# Nanobody variants against a CDGSH iron-binding zinc finger protein

The target was the iron-binding zinc finger CDGSH type domain-containing protein from the Terrabacteria group.

Target sequence: MSEPNLKSYPGSDITVMFDGGRCLHFAECVRGLPEVFDVSARPWIAPDNAAAAALAAVVERCPSGALQYTRHDGGVEETPPDPTVVTTNERGQILLHGNLTFTGPGTQPHPRYRMTLCACGRSAQRPFCDNACRST

Starting nanobody, numbered sequentially along the chain: QLQLVESGGGLVQAGGSLRLSCTASGSYRRIGWFRQGPGKEREFVASINLLFDEIYYVDSVKGRFTISRDNAKNTLYLQMNSLKSEDTAVYYCAAKSANPYDNKLHWGKGTRVTVSS

Predicted structure:
Amino acid sequence: MSEPNLKSYPGSDITVMFDGGRCLHFAECVRGLPEVFDVSARPWIAPDNAAAAALAAVVERCPSGALQYTRHDGGVEETPPDPTVVTTNERGQILLHGNLTFTGPGTQPHPRYRMTLCACGRSAQRPFCDNACRST
Amino acid sequence: QLQLVESGGGLVQAGGSLRLSCTASGSYRRIGWFRQGPGKEREFVASINLLFDEIYYVDSVKGRFTISRDNAKNTLYLQMNSLKSEDTAVYYCAAKSANPYDNKLHWGKGTRVTVSS
Repeated sequence: MSEPNLKSYPGSDITVMFDGGRCLHFAECVRGLPEVFDVSARPWIAPDNAAAAALAAVVERCPSGALQYTRHDGGVEETPPDPTVVTTNERGQILLHGNLTFTGPGTQPHPRYRMTLCACGRSAQRPFCDNACRST
Repeated sequence: QLQLVESGGGLVQAGGSLRLSCTASGSYRRIGWFRQGPGKEREFVASINLLFDEIYYVDSVKGRFTISRDNAKNTLYLQMNSLKSEDTAVYYCAAKSANPYDNKLHWGKGTRVTVSS
């Protein structure tokens, strides 16, 4: 598994970073701010189309951490919960939200507060979920 | 307590160069530069986000300004080349501490850059 690659989509007040290799297609961003996240557009993320705080809130709902952001306006950025929250969903995916440190062979994840881990054992990106669980 | 001390400002002719320095007294997850020109609002210039190893520049300075760090000195630099009159401003170093539960943006006192024609 190669290192995750973040792509930057800069805006005046906020830059959104996206790691397509960790995207699980939860569609939180498209549903939350379709004026920013438009799969038919190039670039498909236009950070200046919404207020930075609204965009930050939508990005923070990404369970895999594929979406991240940096604010340039000095505003409030993501604060992880304390204690760390671990949730399972109806598909059995394991969602972690907290001040997380990951260590393990071969994979060096970006620093982040949100991760979705494999629960089915079939992910090609272990320990991270890659939606292989959907085939059961 | 994160403290930031800038230096390196001054008067320079258009087309010239300056290097600004910002020394930090502690650990941070983000550090960068803002500037405030005469009669203008403070604006973002450049930053390093250590969480993602990401460097970002405002478009008006891309290709002319370079941000870098000397970790041994805990010092951030802004190399400013091909300076223009519109770059005249007070330049501020700003950082968010390494504590993810602290969202305060810490500011230096600023250093003045004047670009003459």

All structures and shifts in binding described here were predicted, not measured.

## R30Y/P100N

Binder R30 touched target T70, hydrogen-bonded to the R71 backbone and formed a salt bridge with E77. Binder P100 rested against target P80, N99 and Y113. The predicted outcome of R30Y/P100N was a loss of binding, so the starting nanobody remained the working design. The variant could not be placed reliably, possibly because it gave up both a charge pair and proline's rigidity.

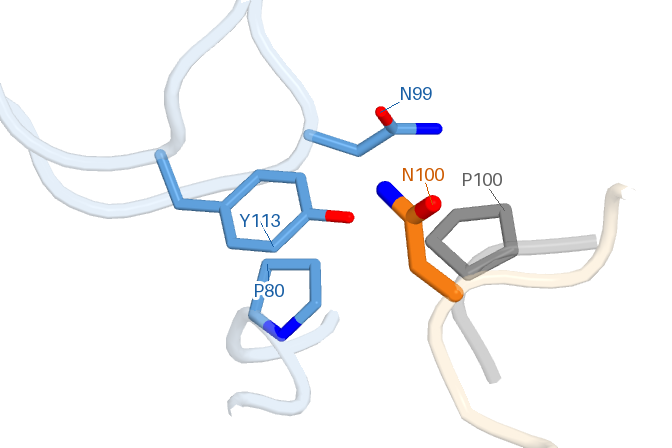
P100N overlaid on the earlier pose, with the old side chain gray, the new one orange and target P80, N99 and Y113 blue. The close-ups each come from a single predicted structure, whose polar contacts are dashed; a bond that most other predictions lack is treated as absent in the text.

## Y56N/Y101T

Binder Y56 lay against target H72, and binder Y101 against target T79, P80, D82 and N99. Y56N/Y101T destabilized the modelled complex and was dropped. No dependable arrangement emerged, and the smaller polar side chains probably covered less surface than the rings had.

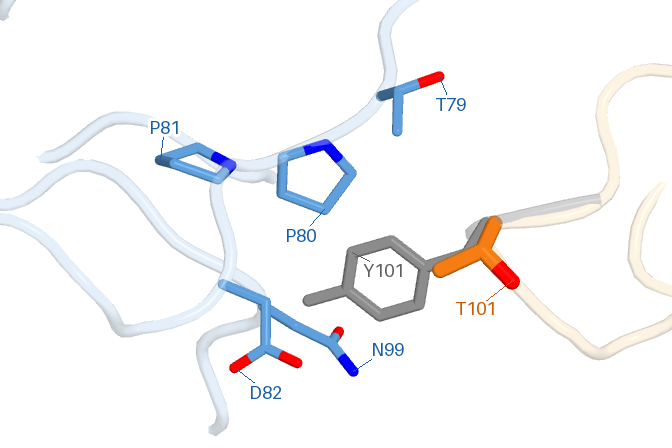
Y101T overlaid on the earlier pose, beside target T79, P80, D82 and N99.

## Y56F/P100L

This design removed the hydroxyl from binder Y56, beside target H72, and put leucine where binder P100 met target P80, N99 and Y113. As a result, predicted affinity was lost, and neither change was kept. The new contacts were uncertain, though replacing proline may have loosened the binder's loop.

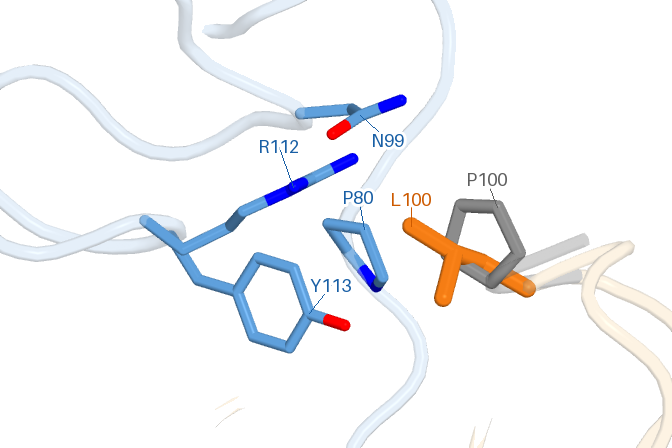
P100L with target P80, N99, R112 and Y113.

## Y56I/K96R

Binder Y56 touched target H72, while binder K96 hydrogen-bonded to the target's G75 backbone and paired with its E77. The outcome of Y56I/K96R was a gain in predicted binding, making this the working design.

Binder I56 touched target T15 as well as H72, R96 kept the lysine's contacts, and binder R29 gained a salt bridge to target E77. Arginine's broad charged group may suit the neighbouring carbonyl and carboxylate better, but neither change was tested alone.

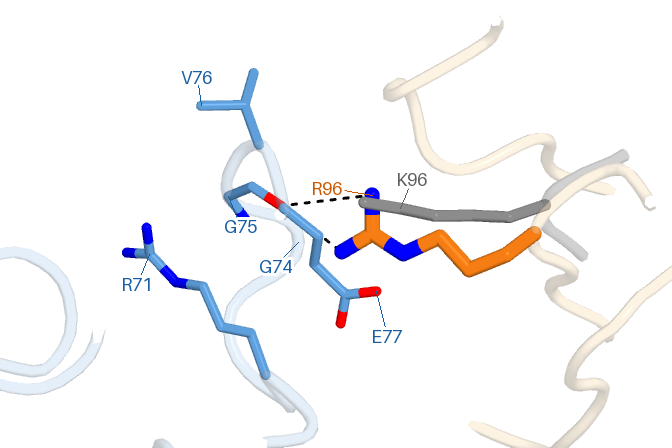
K96R with target G75, V76 and E77.

## R96Q/Y101D

Binder R96 held target G75 and E77. Binder Y101 now lay along target T79, P80 and D82 and hydrogen-bonded to the P81 backbone. R96Q/Y101D was predicted to destabilize the complex greatly and was discarded. No trustworthy placement was found; removing a positive charge and adding a negative one probably suited this acidic stretch poorly.

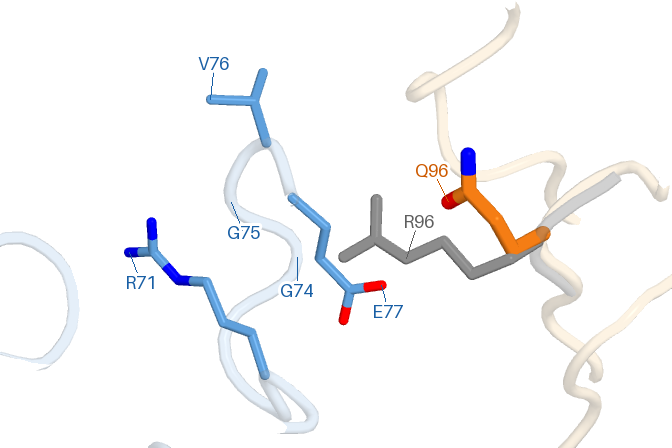
R96Q overlaid on the earlier pose, near target G75 and E77.

## Y101W/L105V

Binder Y101 bordered the target's T79–D82 stretch, and binder L105 touched target G74. With Y101W/L105V, predicted affinity was neither clearly gained nor lost, and the working design stood.

Binder W101 touched target P80, D82 and N99 and hydrogen-bonded to the P80 backbone. V105 still met target G74, and binder N103 gained contact with target T79. Tryptophan plausibly stood in for tyrosine because both combine a ring with a hydrogen-bond donor.

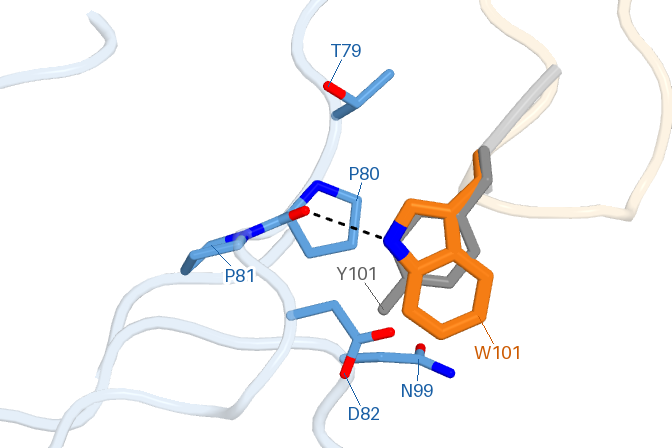
Y101W with target P80, D82 and N99.

## N103L/L105Q

Binder N103 sat against target V76, and binder L105 against target G74. The computed outcome of N103L/L105Q was weaker binding, so the pair was set aside. Binder L103 met target T79 instead, while Q105 only grazed target G74. Poorer coverage of the target's G74–V76 segment may explain the loss.

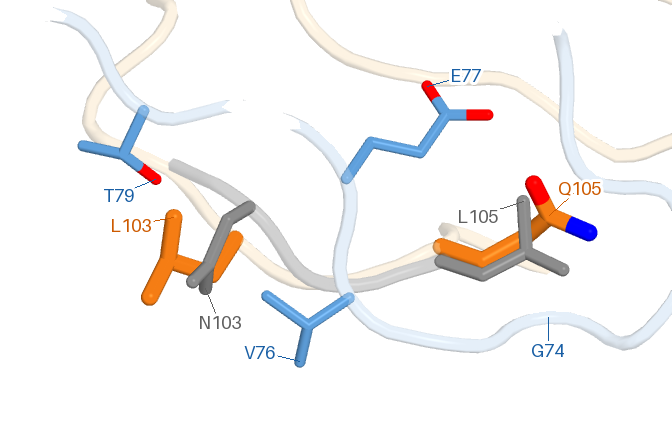
N103L/L105Q with target G74, V76, E77 and T79.

## Y101R/L105Y

Arginine replaced binder Y101 along target T79–D82, and tyrosine replaced binder L105 beside target G74. Together they strongly destabilized the predicted complex and were not retained. The binder's position was left unclear, so contacts could not explain the result, but a positive charge near target D82 apparently did not suffice.

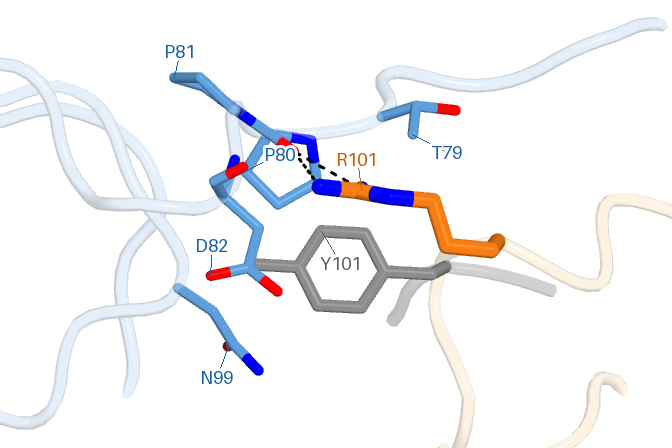
Y101R with target T79, P80, P81 and D82.

## R96K/Y101F

This design restored lysine at binder R96, which engaged target G75 and E77, and removed the hydroxyl from binder Y101, which bonded to the target's P81 backbone. As a result, much predicted affinity was lost, and the working design stayed. No reliable geometry emerged. Since lysine had made the same contacts in the starting nanobody, the missing hydroxyl was a plausible contributor, though both changes may have mattered.

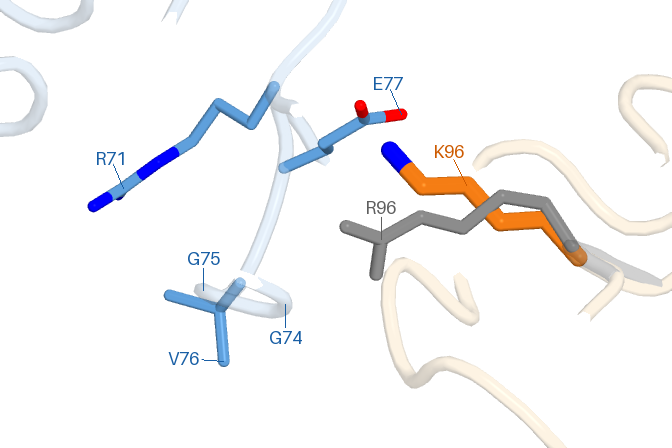
R96K overlaid on the earlier pose, near target G75 and E77.

## N49K/N103L

Binder N49 hydrogen-bonded to T70 on a target strand, and binder N103 touched target V76. The predicted outcome of N49K/N103L was a large loss of binding, and both were dropped. The variant had no well-defined placement. Lysine may have been too long for the space beside the strand, although N103L had also appeared in an earlier losing design.

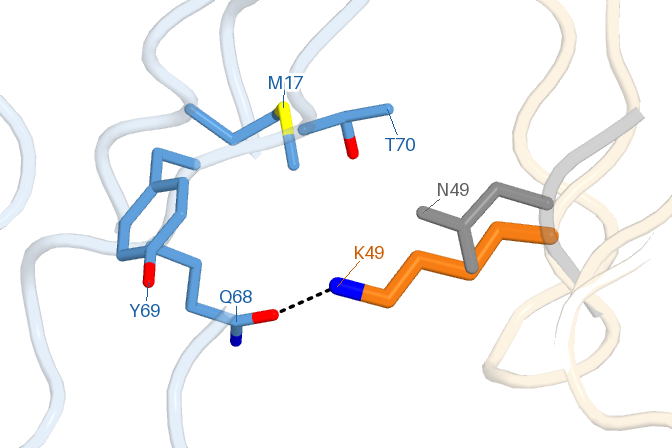
N49K with target M17, Q68, Y69 and T70.

## E54L/Y101R

Binder E54 hydrogen-bonded to target S8, and binder Y101 lined target T79–D82. E54L/Y101R destabilized the computed complex and was not carried forward.

Binder L54 touched target M17, and R101 touched only target D82. Binder R29 lost its salt bridge to target E77, while binder R30 traded packing for a hydrogen bond at target T70. Losing the hydrogen bonds at both changed positions, along with the ring's broad contact, probably contributed.

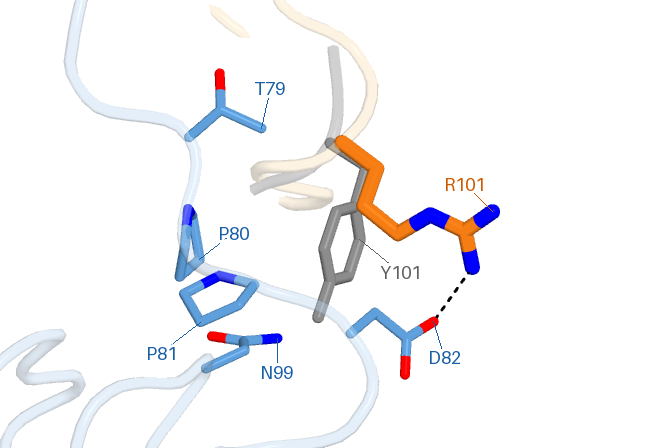
Y101R beside target P80, P81, D82 and N99.

## R29Y/L51I

Binder R29 formed a salt bridge with target E77, and binder L51 touched target P111. As a result of R29Y/L51I, predicted affinity was gained, and this became the working design.

Binder Y29 hydrogen-bonded to target E77, and both new side chains reached target R112. Target T70 gained contact with binder F52 but lost its contacts with binder R30 and N49. Tyrosine may have served target E77 without bringing a like charge near R112, though its contribution was not isolated.

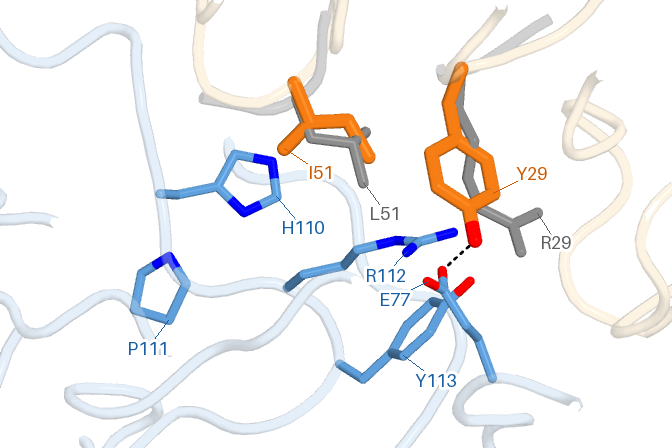
R29Y/L51I with target E77, P111 and R112.

## R96G/Y101M

Binder R96 still engaged target G75 and E77, and binder Y101 still followed target T79–D82. The outcome of R96G/Y101M was a steep fall in predicted binding, and the pair was rejected. New contacts could not be assigned, but glycine cannot form the salt bridge, and methionine offers neither a ring nor a donor.

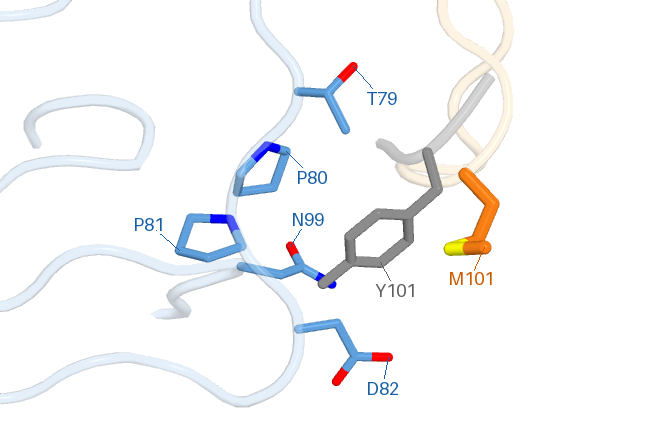
Y101M overlaid on the earlier pose, beside target T79, P80, P81 and D82.

## R30K/Y101E

Binder R30 hydrogen-bonded to target H72 and the R71 backbone and paired with E77, while binder Y101 lay along target T79–D82. R30K/Y101E severely destabilized the modelled complex and was discarded. The binding arrangement was unresolved. Lysine probably could not reproduce arginine's spread of bonds, and glutamate may have been repelled by target D82.

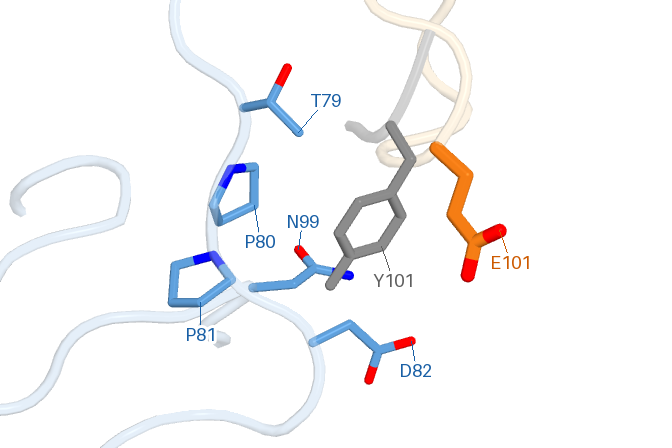
Y101E overlaid on the earlier pose, beside target P80, P81 and D82.

## I51L/I56Y

Binder I51 touched target R112, and binder I56 touched target H72. When both returned to their starting identities, predicted affinity was gained, giving a new working design.

Binder L51 stayed against target R112, and Y56 spanned target T15, T70 and H72. Binder R30 and N49 gained hydrogen bonds to target T70, although binder Y101 lost its bond to the target's P81 backbone. The larger ring may have fitted the strand surface more fully.

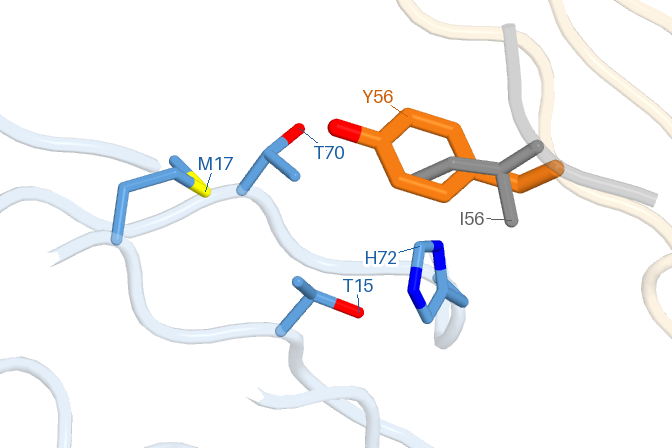
I56Y with target T15, M17, T70 and H72.

## F52L/Y56N

Binder F52 covered target L6, M17 and Q68, and binder Y56 covered target T15, T70 and H72. The predicted outcome of F52L/Y56N was a large loss of binding, so both rings stayed. The variant could not be positioned with confidence, perhaps because smaller side chains left the target's strands poorly covered.

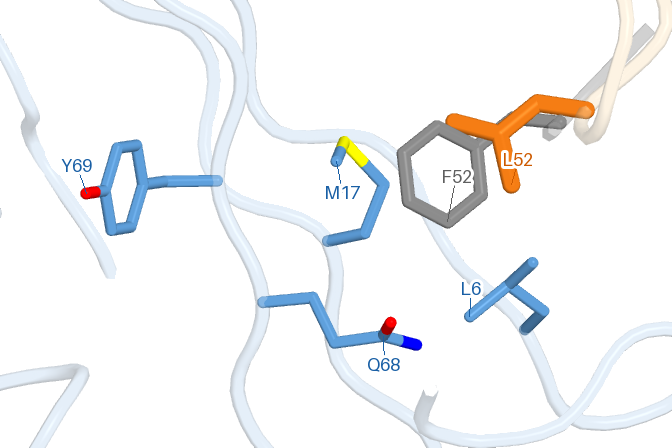
F52L overlaid on the earlier pose, near target L6, M17 and Q68.

## P100I/Y101H

Binder P100 met target P80, N99 and Y113, and binder Y101 met target P80 and D82. P100I/Y101H was predicted to destabilize the complex sharply and was not adopted. Its contacts remained uncertain. Isoleucine may have reshaped the binder's loop, while histidine offered a smaller, more polar ring.

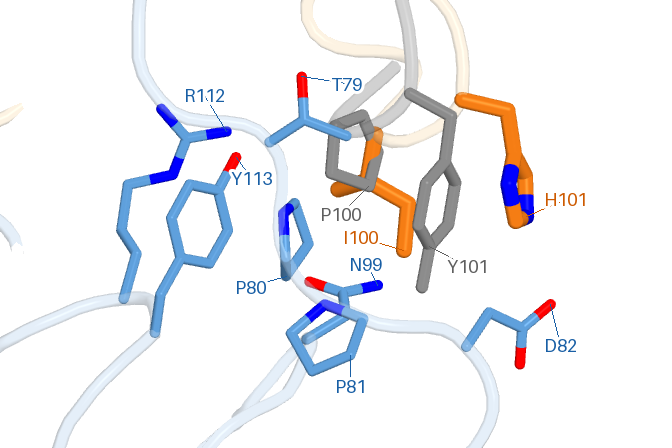
P100I/Y101H overlaid on the earlier pose, with target P80, D82, N99 and Y113.

## R29Y/K96R: the best design overall

The design left by I51L/I56Y ranked highest, differing from the start only by R29Y/K96R. Its predicted binding was far better than the start's, and its interface was modelled with moderate confidence.

Final sequence: QLQLVESGGGLVQAGGSLRLSCTASGSYYRIGWFRQGPGKEREFVASINLLFDEIYYVDSVKGRFTISRDNAKNTLYLQMNSLKSEDTAVYYCAARSANPYDNKLHWGKGTRVTVSS

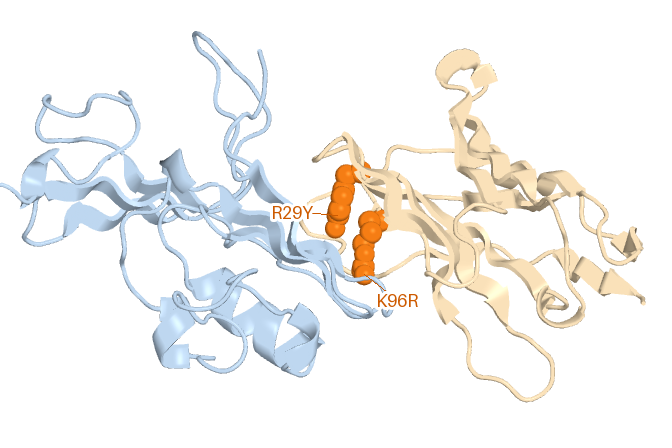
The whole final complex, with the target pale blue, the binder pale orange and the R29Y/K96R side chains as orange spheres.

## What the predictions favored

Changes came in pairs, so preferences at single positions are inferences. Around target R71–E77, the predictions favored arginines at binder 30 and 96 for hydrogen bonds to the target backbone. Target E77 took a salt bridge from binder R96 and a hydrogen bond from the neutral Y29.

On the target's strands, they favored aromatic binder F52 and Y56, with polar N49 and E54 bonding to target T70 and S8. Binder F34 and F44, never varied, joined Y56 around target H72. Near target P80, the preference was for proline at binder 100 and a large, hydrogen-bonding ring at 101, either tyrosine or tryptophan. Binder N103 and an aliphatic residue at 105 covered target V76 and G74.

Predicted binding fell in designs that removed the positive charge at binder 30 or 96, replaced P100, shrank F52, or put lysine at 49, asparagine at 56 or leucine at 103. It also fell with every replacement tried at binder 101 except tryptophan, and acidic residues there, beside target D82, appeared only in designs with large losses.